The target was the prebacteriocin from Lactobacillaceae.

Target sequence: MNKSQTAVFNDIDKAYQDDEIQAIPELRDMLLGYAKQLNNNGNDDVIVAKVRSDISKYAILHQYQVPKALHDLYHDLDHKTYYGNTNVVPFIIN

Starting minibinder: QVDIELAKSLLKTLKELKKKIKDEKIDFFYSIMSDLINAYLIITKEEKKKKKKKKKENNYTLEELKELLKTASKIAKKLIAEQ

Modelled complex:
């Protein structure tokens, strides 16, 4: 993994190790799957977007009653939405 | 059907609430709702112009965004009323 992929992997791994997330198979398995994709040279920008969208869906469906570690992961990956997701840059043409 | 102007208004109120209360749950809510509104505006603008662009910004379909924003707006109204 390159440095950018490693940074995303470490953020995901931190959340994966959280006791509350480990207790929720849906979340545990989701994060493990993305960590494996990064370890298989997956695109970190794409994975950040997928992780953030999956967190959003989970949070809304559970009325934002989710482990704090999931909230932390969403924010840890937030700065990658603008620049780390350069192949999907928001493009506002007026 | 999504009332995007209502969603924007709720987000402004949540922004002020976020500043006053400094609750991590409200901060999380604000961040997600802001991102959903942004994704909706981008996707609907691109469909209107019929531009060929990846419709997978944040991996949402337009139908998913409509449903998520409806639910998020309902939750936002409840949260604001409880403060």
């Amino acid at each position: 993994m390159n440095k950018s992929q490693t940074a995303v992997f470490n953020d995901i791994d931190k959340a994966y190790q959280d006791d509350e997330i480990q207790a929720i198979p849906e979340l545990r398995d989701m994060l493990l799957g993305y960590a494996k994709q990064l370890n298989n040279n997956g695109n970190d920008d794409v994975i950040v977007a997928k992780v953030r969208s999956d967190i959003s869906k989970y949070a809304i469906l559970h009325q934002y009653q989710v482990p704090k570690a999931l909230h932390d992961l969403y924010h840890d990956l937030d700065h990658k939405t603008y620049y780390g997701n350069t192949n999907v840059v928001p493009f506002i043409i007026n | 059907q999504v009332d995007i102007e209502l969603a924007k208004s709720l987000l402004k109120t949540l922004k002020e609430l976020k500043k006053k209360i400094k609750d991590e749950k409200i901060d999380f809510f604000y961040s997600i709702m802001s991102d959903l509104i942004n994704a909706y505006l981008i996707i609907t603008k691109e469909e209107k112009k019929k531009k060929k662009k990846k419709k997978k910004e944040n991996n949402y379909t337009l139908e998913e965004l409509k449903e998520l924003l409806k639910t998020a707006s309902k939750i936002a109204k409840k949260l604001i009323a409880e403060q």

All structures and effects on binding described here were computed, and none was measured.

Round 1 combined Phe28Tyr, Phe29Trp and Leu68Gln in the binder. In helix 2, Phe28 lay among target Ile55, Ala59, Val66, His71 and Tyr74, and Phe29 against target Tyr64; in helix 3, Leu68 touched target Lys57 and Ile60. Together the mutations were predicted to weaken binding greatly. The variant could not be placed reliably on the target, perhaps because added bulk or polarity disturbed hydrophobic packing, and the starting design was kept.

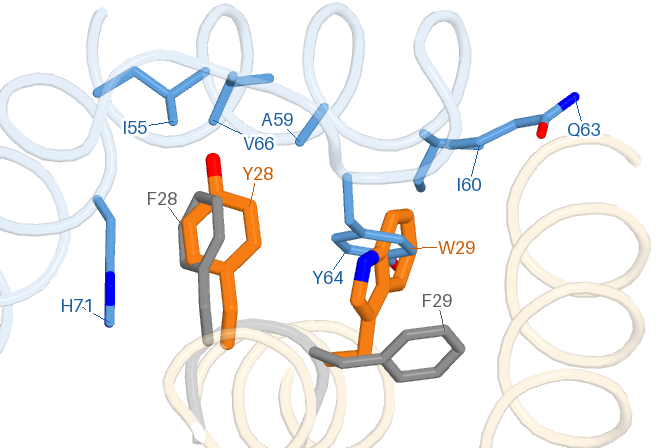
Phe28Tyr and Phe29Trp overlaid on the earlier pose, with old side chains in gray, new ones in orange and target residues, including Ile55, Tyr64 and Val66, in blue. Each close-up shows one of several predicted models, with close polar atoms joined by dashes; the text goes by what most predictions agree on, which may be fewer bonds.

Round 2 tested Phe29Arg, replacing a ring that rested on target Tyr64. Set against the starting design, the variant was a stronger predicted binder, and it became the best design so far. Arg29 still leaned on target Tyr64 in a shifted pose, while binder Glu57 reached target Val46 and binder Tyr60 lost its hydrogen bond to target Ser56. Arginine may suit this site because it can lie along an aromatic ring while keeping its charge solvated.

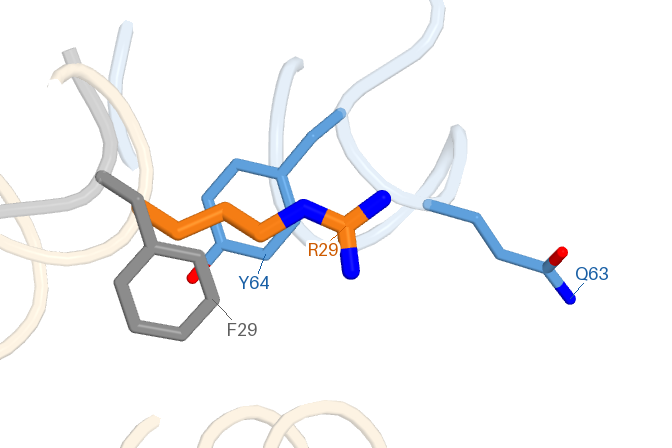
Phe29Arg beside target Gln63 and Tyr64.

Round 3 introduced Glu24Pro and Asp35Phe in helix 2 and Ile75Leu in helix 3. Glu24 had formed a salt bridge with target Lys68, Asp35 had paired with target Arg52 and hydrogen-bonded to target Tyr74, and Ile75 had touched target Gln63 and Tyr64. The mutations made modelled binding stronger, and all three were carried forward with Arg29. Pro24 had no lasting contact, Phe35 lay against target Arg52 and Ser53, and Leu75 kept its predecessor's partners. The binder shifted, bringing Ser31 onto target Tyr74, Leu36 onto target Ile60, and Tyr60 into a hydrogen bond with the backbone of target Ser53. Broader packing may have outweighed the lost salt bridges, but no single mutation could be credited.

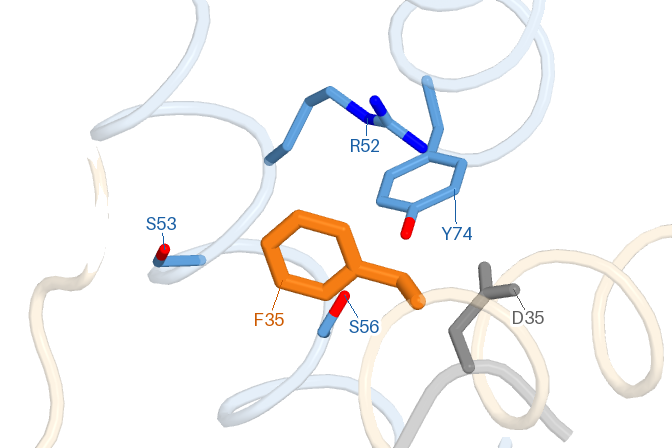
Asp35Phe with target Arg52, Ser53, Ser56 and Tyr74.

Round 4 combined Arg29Ala, Tyr30Trp and Glu57Tyr. Arg29 had rested on target Tyr64, Tyr30 had no regular partner, and the loop residue Glu57 only grazed target Ala49 and Ser53. Introducing these mutations decreased the binder's predicted affinity. Ala29 still touched target Tyr64, but neither new ring found a stable contact. In the altered pose, binder Asp27 hydrogen-bonded to target His71 and His75, while Phe28 left target Tyr64 and Leu36 left target Ile60. The new bonds apparently did not repay the lost packing.

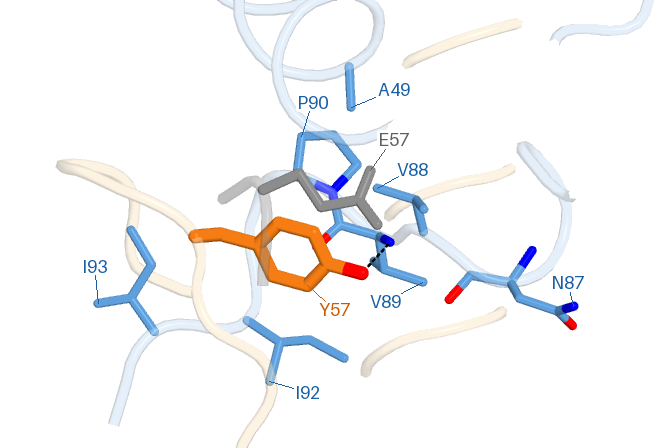
Glu57Tyr with target Ala49, Val89, Pro90 and Ile92.

Round 5 tested Tyr30Phe, Leu36Ile and Glu64Asp. Tyr30 made no steady contact, Leu36 met target Ile60, and Glu64 in helix 3 formed a salt bridge with target Lys57. With these mutations, the binder was expected to bind far less tightly. No dependable pose emerged. A shorter acid might miss the lysine, and a β-branched residue might fit helix 2 less well, but the effects were not separated.

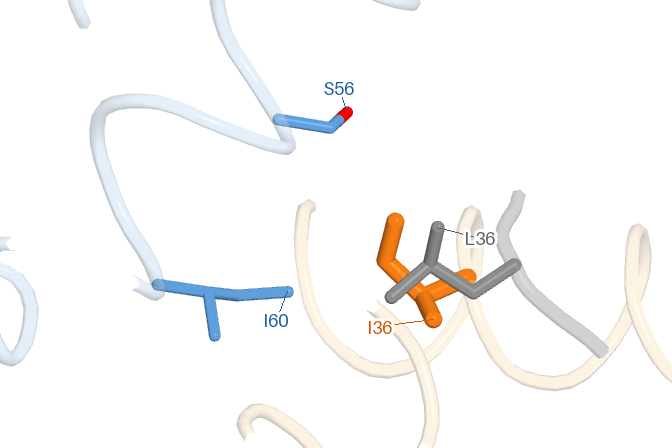
Leu36Ile overlaid on the earlier pose, near target Ser56 and Ile60.

Round 6 made the single mutation Asp27Ala, at a helix 2 residue that only brushed target His75. On this prediction, the mutation would make binding much weaker. Ala27 had no lasting partner. Although contacts appeared elsewhere, packing was lost between binder Phe28 and target Tyr64, binder Ser31 and target Tyr74, and binder Glu64 and target Lys57. The aspartate may help align the helix near the target histidines, but its own faint contact did not explain so large an effect.

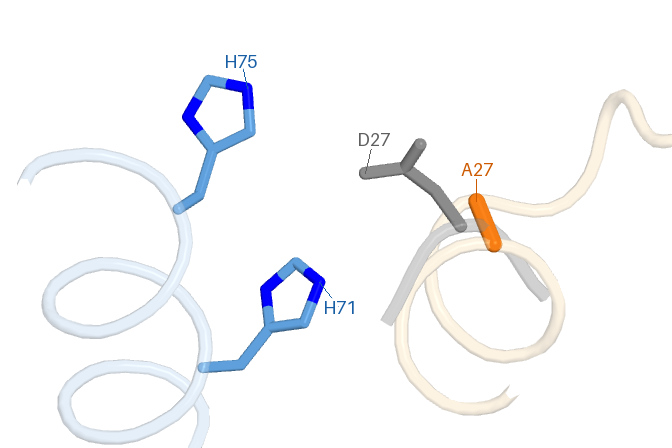
Asp27Ala with target His71 and His75.

Round 7 combined Tyr30Glu, Leu36Met and Glu64Asp, changing a tyrosine with no steady partner, the leucine on target Ile60 and the glutamate paired with target Lys57. The set was predicted to weaken binding severely. The binder's position was too uncertain to assign contacts. As in round 5, both the loss of Tyr30 and the shorter acid were possible causes, alongside the change at position 36.

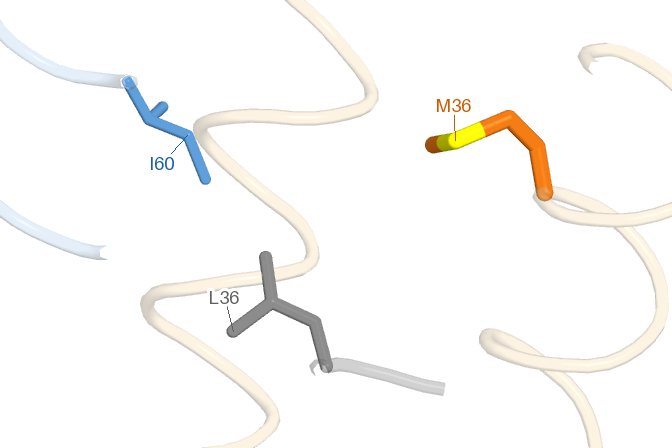
Leu36Met overlaid on the earlier pose, beside target Ile60.

Round 8 introduced Phe28Lys, Phe35Ile and Tyr60Phe. Phe28 occupied the pocket lined by target Ile55, Ala59, Tyr64, Val66, His71 and Tyr74, Phe35 covered target Arg52 and Ser53, and Tyr60 in the binder's loop hydrogen-bonded to the backbone of target Ser53. Set against the best design so far, the variant was a far weaker predicted binder. It had no credible pose. Placing a charge in a largely hydrophobic pocket was a likely cost, and removing the tyrosine hydroxyl may have added to it.

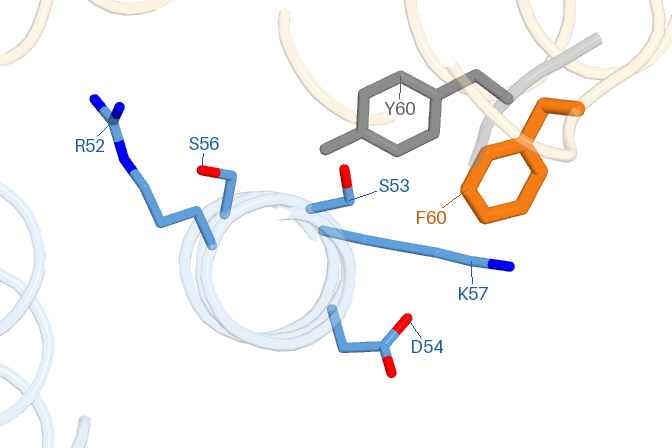
Tyr60Phe overlaid on the earlier pose, near target Ser53, Ser56 and Lys57.

Round 9 tested Phe35Pro, removing the ring from target Arg52 and Ser53. The mutation made computed binding essentially no different, and Phe35 was retained. Pro35 only skimmed target Tyr74. As the pose moved, the backbone of binder Ser31 hydrogen-bonded to that tyrosine and Leu41 met target Ile92, while some packing by binder Phe28, Ser31 and Leu36 was lost. These changes may have balanced out, and the ring at position 35 appeared dispensable.

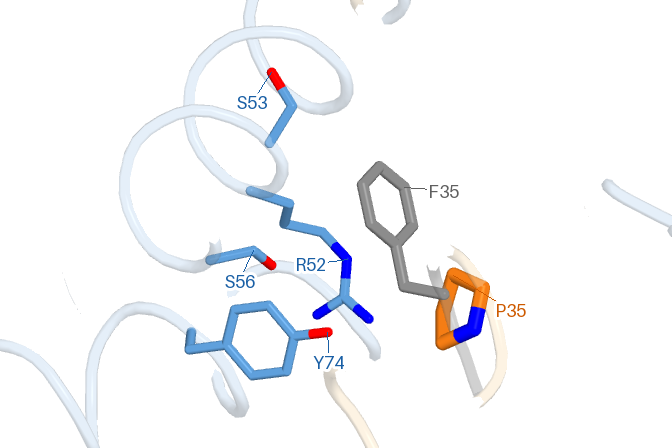
Phe35Pro with target Arg52, Ser53, Ser56 and Tyr74.

Round 10 made Asn59Ala, at a loop residue that lay against target Lys50 and Ser53. Introducing it left predicted affinity about the same, and it was not adopted. Ala59 made only glancing contact with target Ser53, Val89 and Pro90, and a shift brought binder Ile43 onto target Pro90. The asparagine's contacts therefore seemed minor or easily replaced.

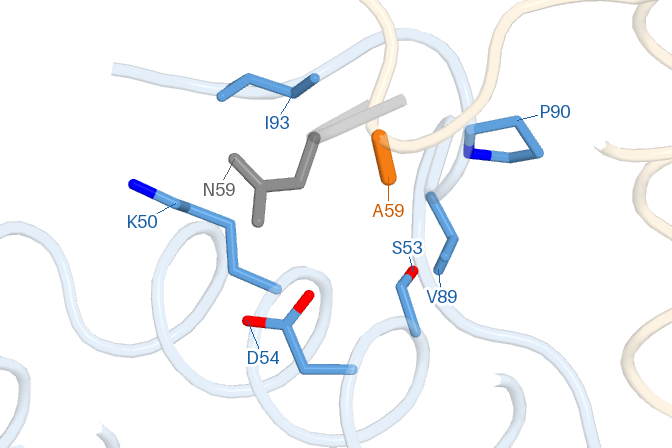
Asn59Ala with target Lys50, Ser53, Val89 and Pro90.

Round 11 tested Glu64Asp alone, shortening the side chain that lay along target Lys57 and paired with its charge. With this mutation, the binder was expected to bind less tightly. Asp64 held no steady contact, and in the shifted pose binder Tyr60 lost its hydrogen bond to target Ser53 and met target Phe91. Since the charge was unchanged, reach was probably what mattered. The loss was smaller than in rounds 5 and 7, suggesting that the other mutations there had also done harm.

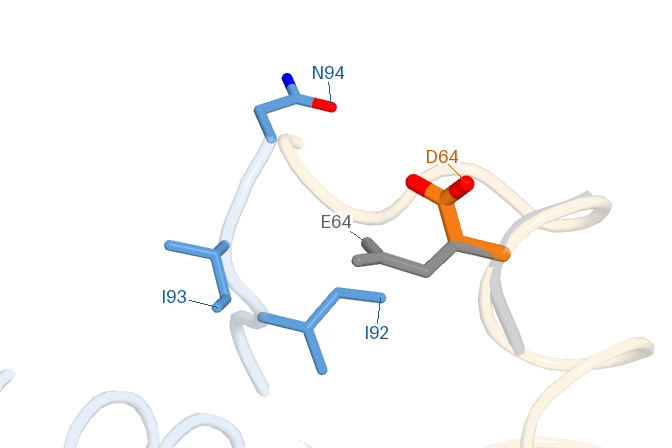
Glu64Asp with the old binder overlaid on the new pose, near target Ile92, Ile93 and Asn94.

Round 12 combined Phe35Val, Leu36Val and Leu75Met. Phe35 had touched target Arg52 and Ser53, Leu36 target Ile60, and Leu75 target Gln63 and Tyr64. On this prediction, the mutations would make binding far weaker. No reliable arrangement of the complex was found. Two adjacent valines, both short and poor helix formers, may have loosened helix 2, although a contribution from the methionine could not be excluded.

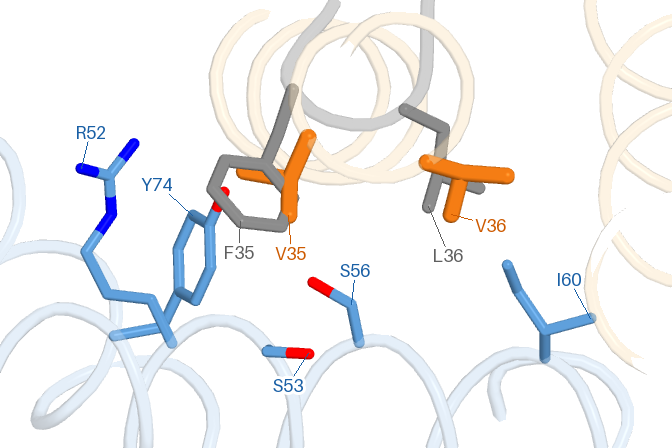
Phe35Val and Leu36Val with target Arg52, Ser53, Ile60 and Tyr74.

Round 13 tested Tyr30Ile, at a helix 2 position with no persistent target contact. The mutation was predicted to weaken binding sharply. The variant could not be positioned with confidence, and the contacts offered no explanation. The tyrosine may support the binder's own fold, which would also fit the losses in the earlier variants that replaced it.

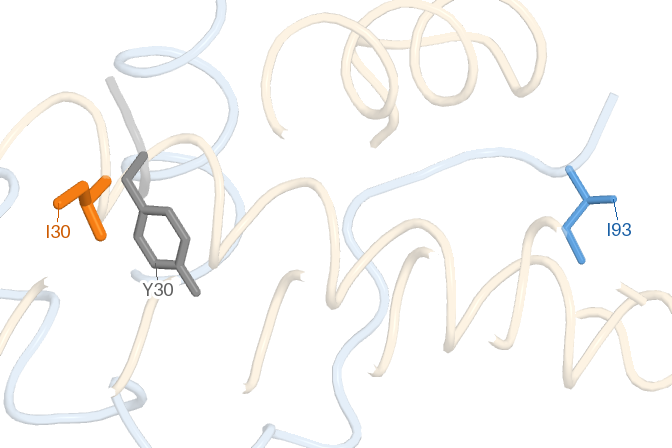
Tyr30Ile with target Ile93.

Round 14 introduced Ala72Ser in helix 3, where the alanine sat against target Ile60. Compared with the best design so far, the variant was a roughly equivalent predicted binder, and Ala72 was kept. Ser72 made the same contact, presumably because it was small enough to fit the same space.

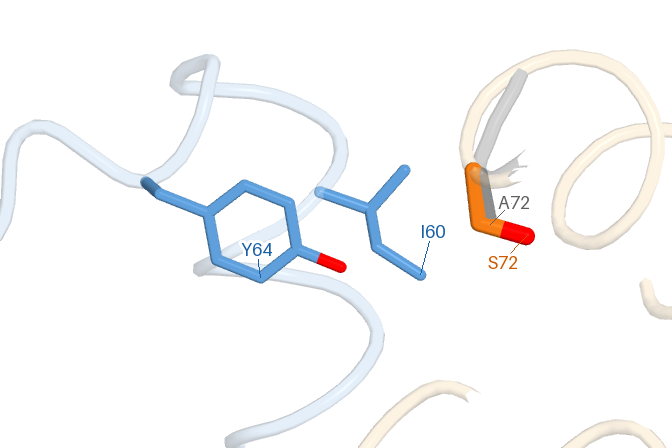
Ala72Ser beside target Ile60 and Tyr64.

Round 15 made Pro24Leu, replacing a residue early in helix 2 that had no regular target partner. The mutation made modelled binding much weaker. No trustworthy pose remained, and direct contacts did not account for the loss. Proline may help set the start of the helix in a way that leucine does not, although glutamate here had allowed a defined complex in the starting design.

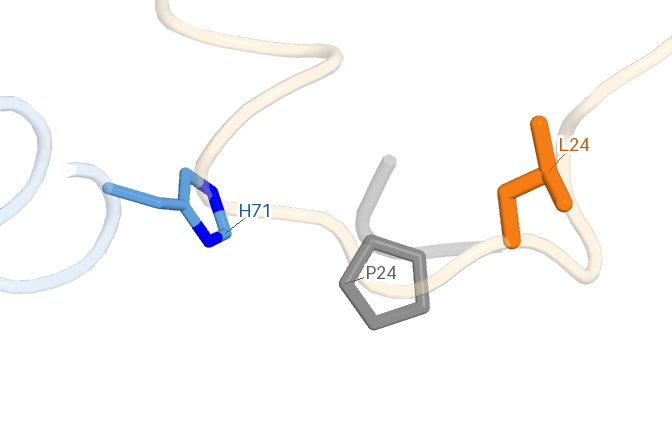
Pro24Leu overlaid on the earlier pose, near target His71.

Round 16 combined Arg29Phe, Ala72Asn and Leu75Phe. Arg29 had leaned on target Tyr64, Ala72 on target Ile60, and Leu75 on target Gln63 and Tyr64. Introducing the three decreased computed affinity. All kept their partners, while Asn72 added a hydrogen bond to target Tyr64 and Phe75 reached target Ile60. However, binder Phe28 lost target Val66 and Leu36 lost target Ile60. The larger residues may have crowded out existing packing, and reversing the mutation from round 2 probably contributed.

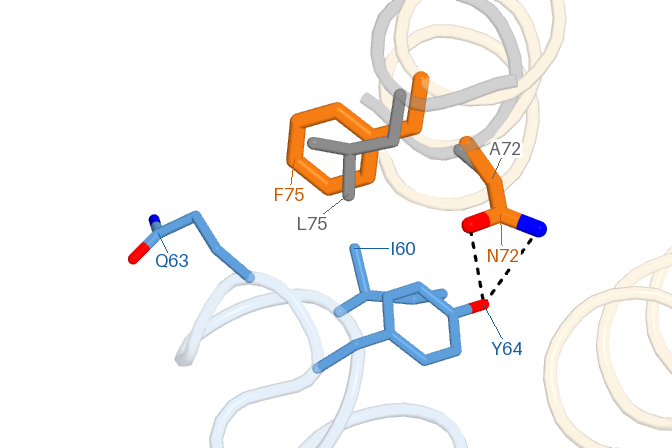
Leu75Phe and Ala72Asn with target Ile60, Gln63 and Tyr64.

Round 17 tested Phe28Tyr alone, adding a hydroxyl to the ring enclosed by target Ile55, Ala59, Tyr64, Val66, His71 and Tyr74. With it, the binder was expected to bind far less tightly. The variant had no well-defined pose. The pocket probably lacked room or a hydrogen-bonding partner for the hydroxyl, and this mutation could have sufficed for the loss in round 1.

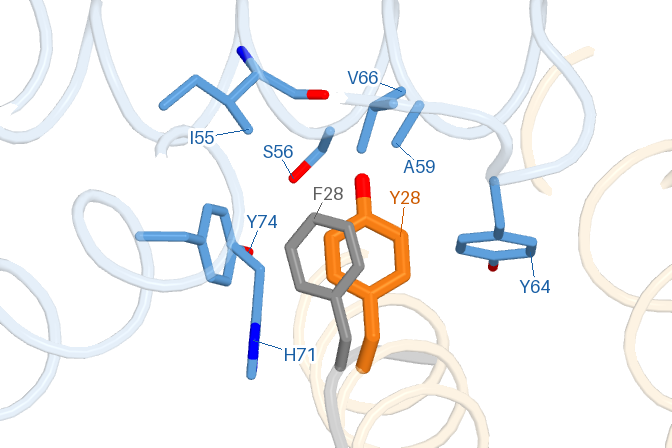
Phe28Tyr overlaid on the earlier pose, among target Ile55, Ala59, Tyr64, Val66, His71 and Tyr74.

Round 18 introduced Leu36Tyr, Glu57Leu and Glu64Ala. Leu36 had touched target Ile60, Glu57 had grazed target Ala49 and Ser53, and Glu64 had paired with target Lys57. On this prediction, the mutations would make binding much weaker. None of the new residues held a contact, and the binder moved, separating its Phe35 from target Arg52 and its Tyr60 from target Ser53. Losing both the salt bridge and the leucine's packing was a plausible cause.

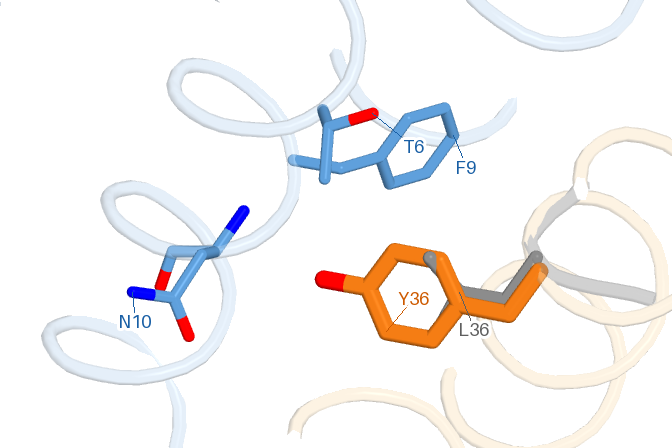
Leu36Tyr with the old binder overlaid on the new pose, near target Thr6, Phe9 and Asn10.

The best design overall came from round 3. It carried Glu24Pro, Phe29Arg, Asp35Phe and Ile75Leu, had a confidently modelled interface, and was predicted to bind far better than the starting design.

Final sequence: QVDIELAKSLLKTLKELKKKIKDPKIDFRYSIMSFLINAYLIITKEEKKKKKKKKKENNYTLEELKELLKTASKLAKKLIAEQ

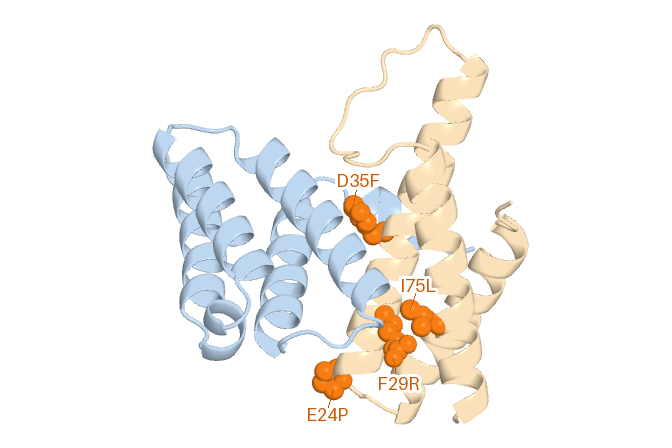
The whole final complex, with the target in pale blue, the binder in pale orange and the side chains that differ from the start as orange spheres.

The predictions favored a binder that packed helices 2 and 3 around target Ile60, Tyr64 and Tyr74, with phenylalanine at position 28 filling the adjoining pocket. Arginine was preferred to phenylalanine at binder position 29, against target Tyr64, and glutamate to aspartate at position 64, where it could reach target Lys57. Binder Ile32, Leu36, Leu68, Thr71 and Ala72 surrounded target Ile60, Leu75 covered target Gln63 and Tyr64, and Tyr60 hydrogen-bonded to target Ser53. Of that group, only position 72 was varied alone, and it accepted either alanine or serine; support for the leucines and the tyrosine came from combined mutations. Binder positions 35 and 59 each tolerated a smaller residue.

The predictions disfavored a hydroxyl, and probably a charge, at binder position 28, a shorter side chain at 64, and every combination that replaced Leu36 or added bulk at both 72 and 75. They also favored keeping binder Pro24, Asp27 and Tyr30: these residues hardly touched the target, yet a single mutation at each caused a large loss of predicted binding.